The starting design is a helical minibinder of 66 residues, modelled against a RelE family toxin from a toxin-antitoxin system. Its first and third helices lie across a mostly helical face of the target.

Target sequence: MTWNVEFTDRARRDLRDILDYITYKFHEPQTAVKLVRQITKEILSLDNMPMRYRLYDNEPLKSQGLRCFPVKNYIVFYYPDESKNTVYAVRIIYGGRDIRHKLMETEPNNFKTKSPPEEC

Starting binder sequence: MSEEEEMFDIILDILISSSNKREILRELAKYMYKFEKRAKERGGLTEEEQEVYDILSMLYDILKDD

All structures here are predicted, and every change in binding is a computational model's assessment of those structures, with nothing measured.

On the binder's first helix, F8 and L12 rest against target R16 and L19, with F8 also reaching D20, T23 and Y24. Binder L15 lies against target V36, R37 and T40, and binder I16 against target F7 and R12. Binder D9 and D13 form salt bridges with target R16 and R12, respectively, while binder E4 sits on target Y24, close to the like charge of D20. In the following loop, binder S19 touches target L44. From the third helix, binder E51 hydrogen-bonds to target Y24, and M58, I62 and L63 cover the target's stretch from P29 to R37. Each design below alters the current lead, initially this sequence, and is compared with it.

M58->A, in the binder's third helix, is predicted to boost binding. Alanine touches the same target residues as methionine did, P29, Q30 and V33, so the long, flexible side chain appears unnecessary. Binder D54 now reaches target P29 and binder L15 gains a backbone hydrogen bond to target T40, although some first-helix contacts, including binder D9's salt bridge to target R16, are lost. A smaller residue may let the helix settle differently against the target. This design becomes the current lead.

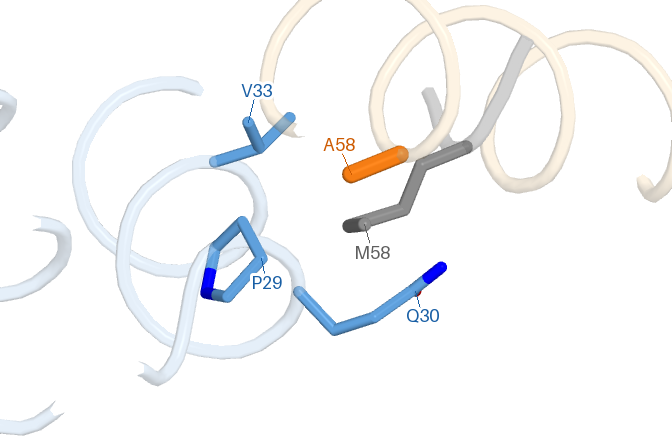
M58->A beside target P29, Q30 and V33, with the old side chain in gray, the new one in orange and target residues in blue. Throughout, dashed lines are the polar contacts of just the one model drawn; a bond that most other predictions lack is treated as absent in the text.

With E4->Y, near the start of the first helix, computed binding goes up. The glutamate has no consistent contact in the current lead, whereas tyrosine hydrogen-bonds to target D20. Binder L12 also regains contact with target L15, while the backbone hydrogen bond to target T40 disappears. A neutral ring with a hydroxyl donor plausibly suits the surroundings of an aspartate better than another negative charge does. Y4 is carried forward alongside A58.

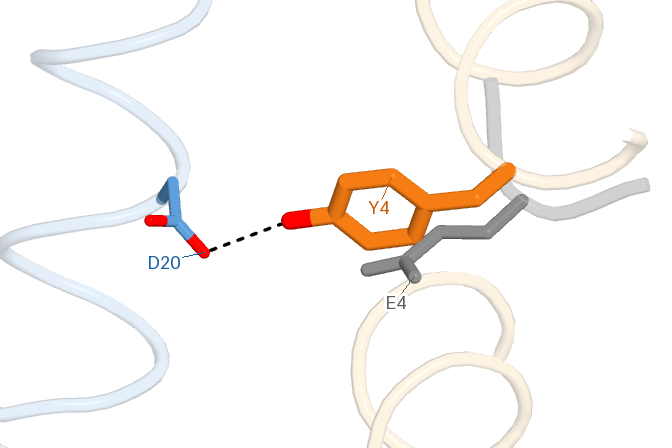
E4->Y shown with target D20.

E5->G, at the next position of the binder, scores far below the current lead. Glutamate and glycine alike only graze target R16, and the other difference is an added contact between binder L15 and target V36. Glycine can loosen a helix, but the contacts do not explain a drop of this size. E5 is retained.

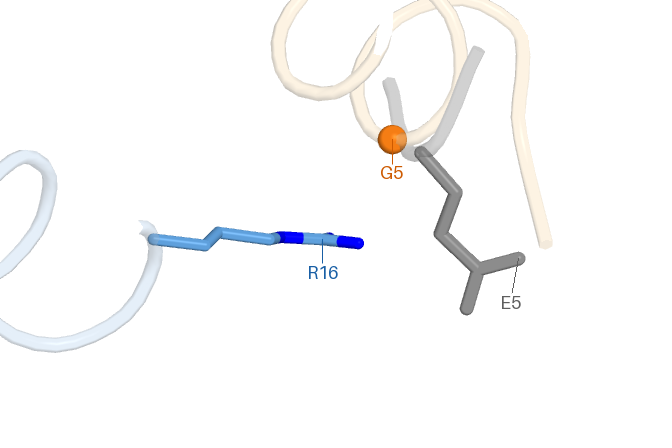
E5->G shown with target R16.

I62->V, in the third helix, is predicted to diminish binding. Isoleucine lies against target V33, K34 and R37, and valine, shorter by one carbon, keeps V33 and K34 but no longer reaches R37. Binder E51 also leaves target T23, and the return of the backbone hydrogen bond to target T40 does not compensate. The extra reach of isoleucine probably helps cover this patch, and it stays.

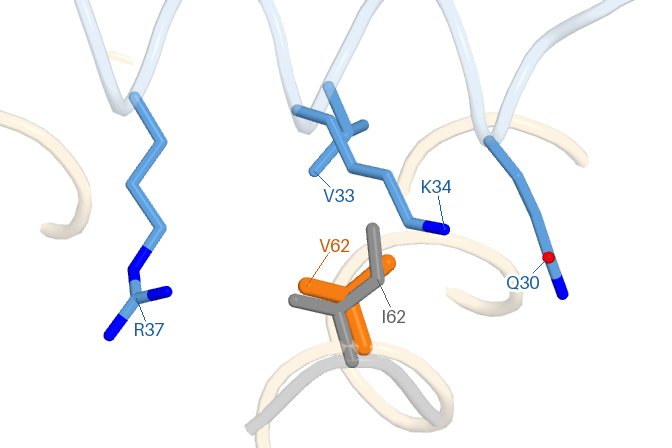
I62->V among target Q30, V33, K34 and R37.

Computed binding goes down with D66->N, at the binder's C-terminus. Aspartate forms a salt bridge with target R37, while asparagine, similar in shape but neutral, makes only glancing contact. A new contact between binder E47 and target Y24 does not make up the difference. The negative charge is the likely asset here, and the current lead keeps D66.

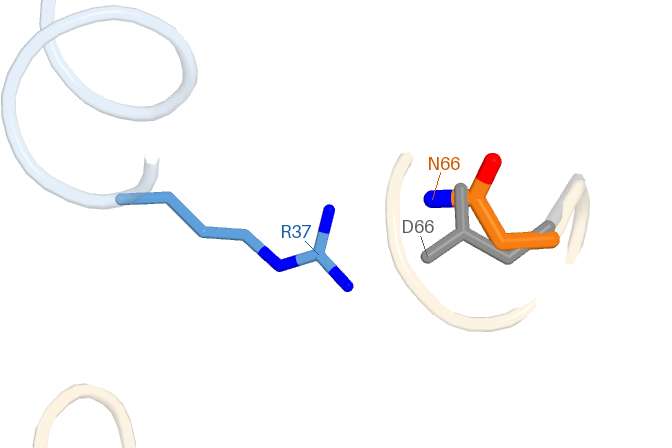
D66->N next to target R37.

E5->Y scores about level with the current lead. Tyrosine lies against target R16, which the binder's glutamate only brushes. Aromatic rings often pair well with arginine, but this added contact at the edge of the interface brings no clear predicted benefit, and the change is not adopted.

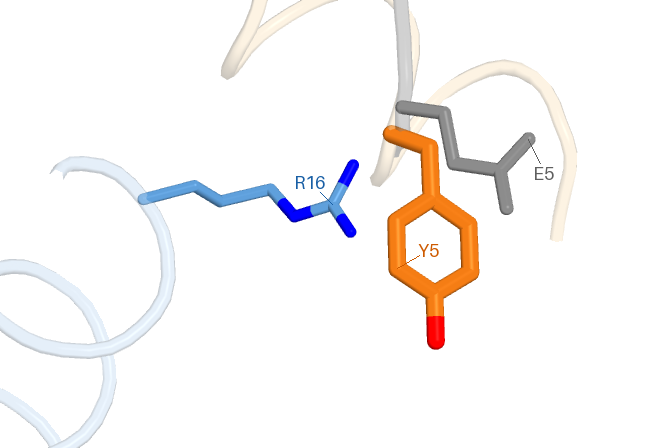
E5->Y next to target R16.

L15->D, in the binder's first helix, is predicted to destabilize the complex severely. Leucine rests against target R37, and with aspartate the model cannot place the binder reliably, so there are no new contacts to interpret. Although aspartate could in principle pair with that arginine, the result suggests that the site needs a nonpolar side chain more than an opposite charge. The leucine is kept.

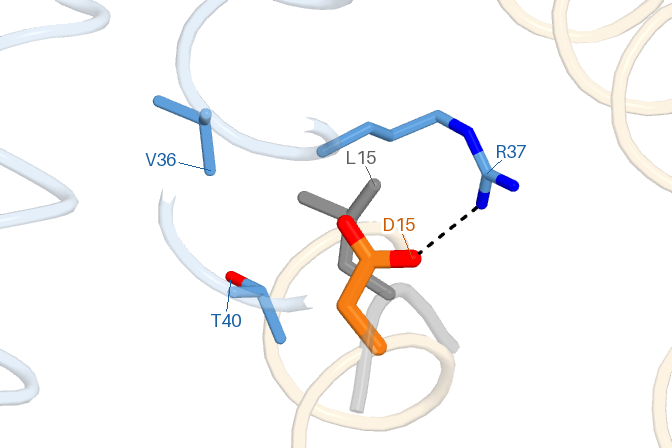
L15->D in the binder, with target V36, R37 and T40.

The design E6->R/L63->V is superior by the score. Binder position 6, in the first helix, has no consistent target contact with either side chain, and at position 63, in the third helix, valine touches target R37 as leucine did. The differences appear elsewhere. Binder Y4 trades its hydrogen bond to target D20 for contact with T23, and binder F8 and L12 gain contacts with target T23 and L19, respectively. Binder E51 moves off target T23 and away from the like charge of D20. A small shift in the binder's position may underlie the gain, but neither change can be credited separately. Both join Y4 and A58 in the current lead.

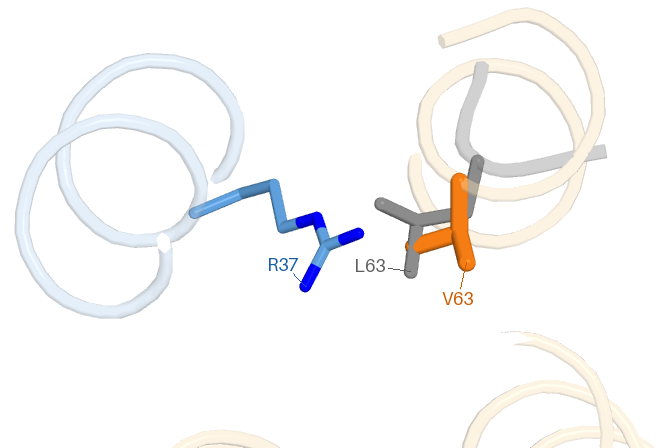
L63->V beside target R37, with the old binder laid onto the new pose.

I11->V/L59->Q is markedly inferior by the score. In the first helix, binder position 11 only skims target V33 before and after. In the third, glutamine at 59 keeps leucine's contact with target R37 and adds V33, while binder D9 and L12 lose their contacts with target R12. Trimming one nonpolar side chain and making another polar could weaken packing between the binder's helices or against the target, but the two effects cannot be separated. Neither change is kept.

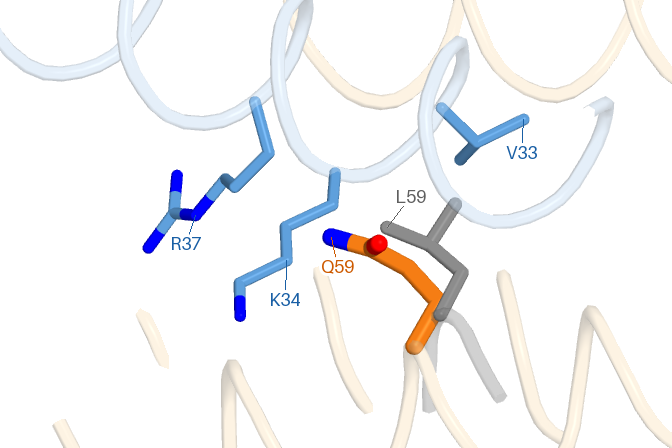
L59->Q with target V33, K34 and R37.

L12->V, in the first helix, leaves computed binding essentially unchanged. The binder's leucine spans target R12, L15, R16 and L19, whereas valine reaches only L15 and R16. Binder D9 also loses its salt bridge and backbone hydrogen bond to target R12. Meanwhile, binder F8 picks up target D20 and Y24, and binder L15 picks up target V36, which may offset the losses. The current lead stands.

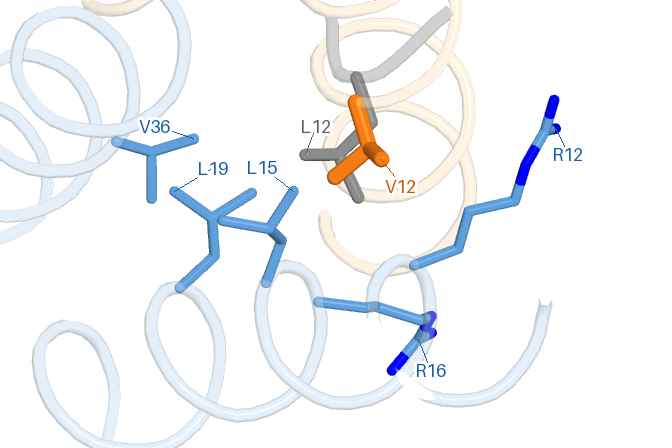
L12->V among target R12, L15, R16, L19 and V36.

With L15->R in the binder, computed binding goes down sharply. In the current lead, the leucine lies against target R37 and T40, and the arginine design yields no trustworthy pose. Repulsion from target R37 could contribute, but since aspartate also fares poorly, the simpler inference is that a charged group cannot replace leucine's nonpolar packing. The change is discarded.

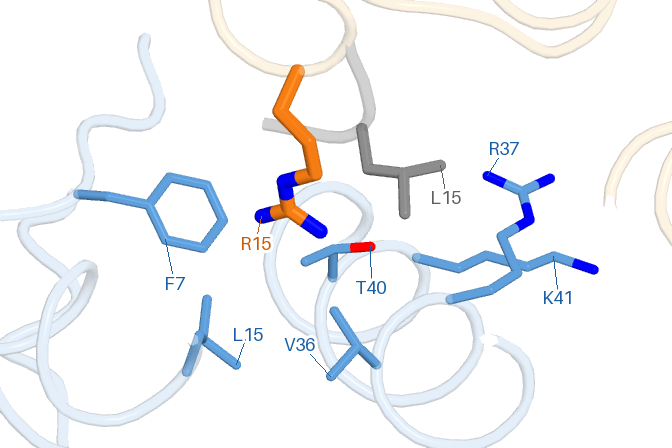
Binder L15->R, laid onto the earlier design's pose, with target F7, L15, V36, R37, T40 and K41.

E5->G, now made in a lead that carries R6 and V63, scores about the same as that lead. As before, both residues hardly touch target R16. The large penalty seen earlier does not recur, so it may depend on the surrounding sequence or reflect variability in the prediction, and it cannot be read as a general need for glutamate. With no gain, E5 remains.

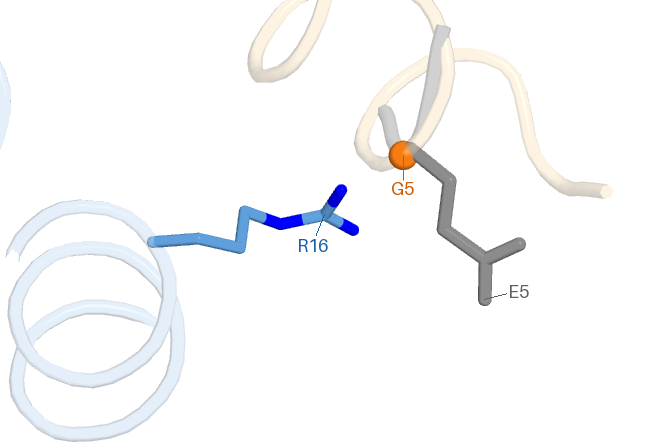
E5->G in the binder carrying R6 and V63, shown with target R16.

I16->T, in the first helix, has no clear effect on predicted binding. The binder's isoleucine sits against target F7 and R12. Threonine, also branched near the backbone, keeps the F7 contact and hydrogen-bonds to R12, while binder D9 and L12 lose their hold on that arginine. The new polar interaction may roughly replace those lost, and the current lead is unchanged.

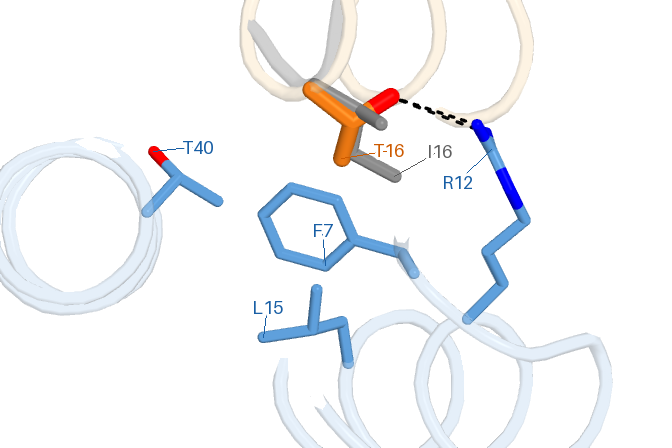
I16->T with target F7, R12, L15 and T40.

L15->K in the binder is predicted to diminish binding greatly. Leucine's packing against target R37 and T40 gives way to a complex with no dependable arrangement. Lysine has a long aliphatic stem but ends in a charge, and its result matches those of aspartate and arginine, supporting a need for nonpolar character here. Leucine again stays.

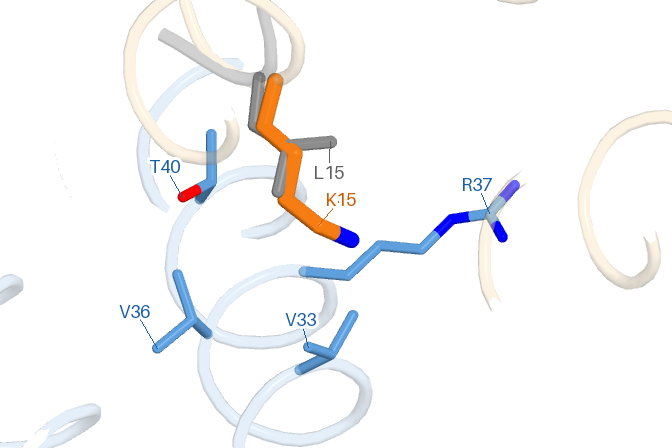
Binder L15->K near target V33, V36, R37 and T40.

F8->L/I16->T, both in the first helix, scores on a par with the current lead. Leucine at 8 keeps phenylalanine's contacts with target R16 and L19 and exchanges T23 for D20. Threonine at 16 again touches target F7 and hydrogen-bonds to R12, with the same losses for binder D9 and L12. Binder Y4 returns to target D20, and binder E5 gains a backbone hydrogen bond to target R16. Because I16->T alone is also neutral, position 8 seems not to require an aromatic ring. The pair is not carried forward.

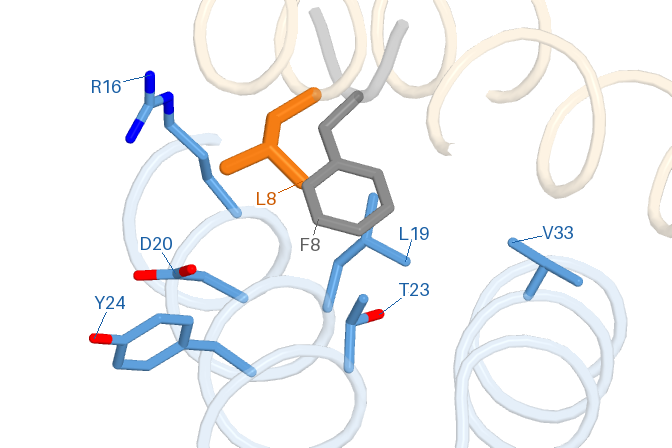
F8->L among target R16, L19, D20, T23, Y24 and V33.

F8->Y makes little difference to computed binding. Tyrosine preserves the binder's contacts with target R16, L19 and T23, extends to V33 and adds a hydrogen bond to T23. That bond may only repay the cost of taking the hydroxyl out of water. F8 is retained.

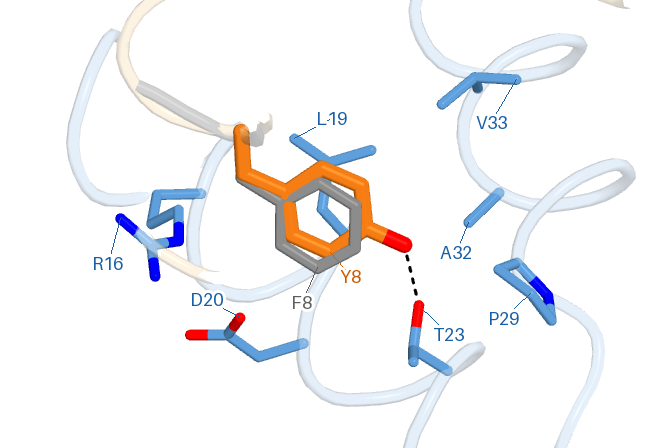
F8->Y among target R16, L19, D20, T23, P29, A32 and V33.

The best design overall is E4->Y/E6->R/M58->A/L63->V, which scores far above the starting design and has a confidently predicted interface.

Its sequence is: MSEYERMFDIILDILISSSNKREILRELAKYMYKFEKRAKERGGLTEEEQEVYDILSALYDIVKDD

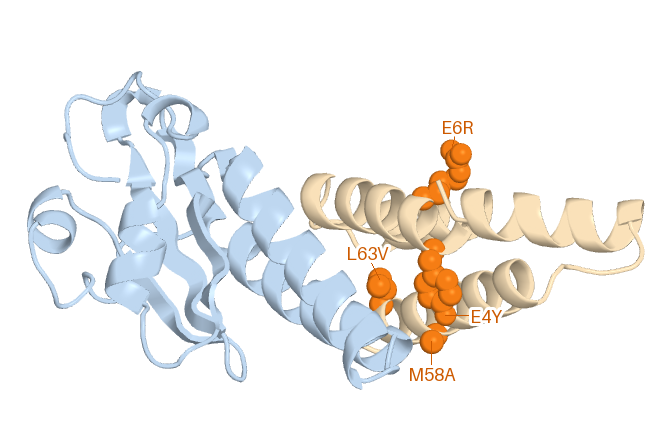
The whole final complex, with the target in pale blue, the binder in pale orange and the side chains that differ from the start as orange spheres.

Against this target, the predictions favor a first helix that presents nonpolar side chains at binder positions 8, 12, 15 and 16. Leucine at 15, against target R37 and T40, has the strongest support, as every charged replacement tried there loses a reliable pose. The others are more forgiving: leucine or tyrosine at 8, valine at 12 and even threonine at 16 are tolerated without gain. Tyrosine is preferred to glutamate at binder position 4, where it ends up against target T23 and P29. Binder D9 and D13 complement the target's arginines, R12 and R16, although D9's link to R12 can be lost with no net predicted cost.

On the third helix, the predictions favor alanine over methionine at binder position 58, near target Q30, and isoleucine over valine at 62, against target K34. Target R37 is a focal point, met by binder L15, L59 and V63 and by the charge of D66, which also pairs with target K41. R6 and V63 are supported only as a pair. The changes to avoid are a charge at binder position 15, neutralizing D66, shortening I62 and combining V11 with Q59, while glycine at 5 offers no predicted gain and carries some risk.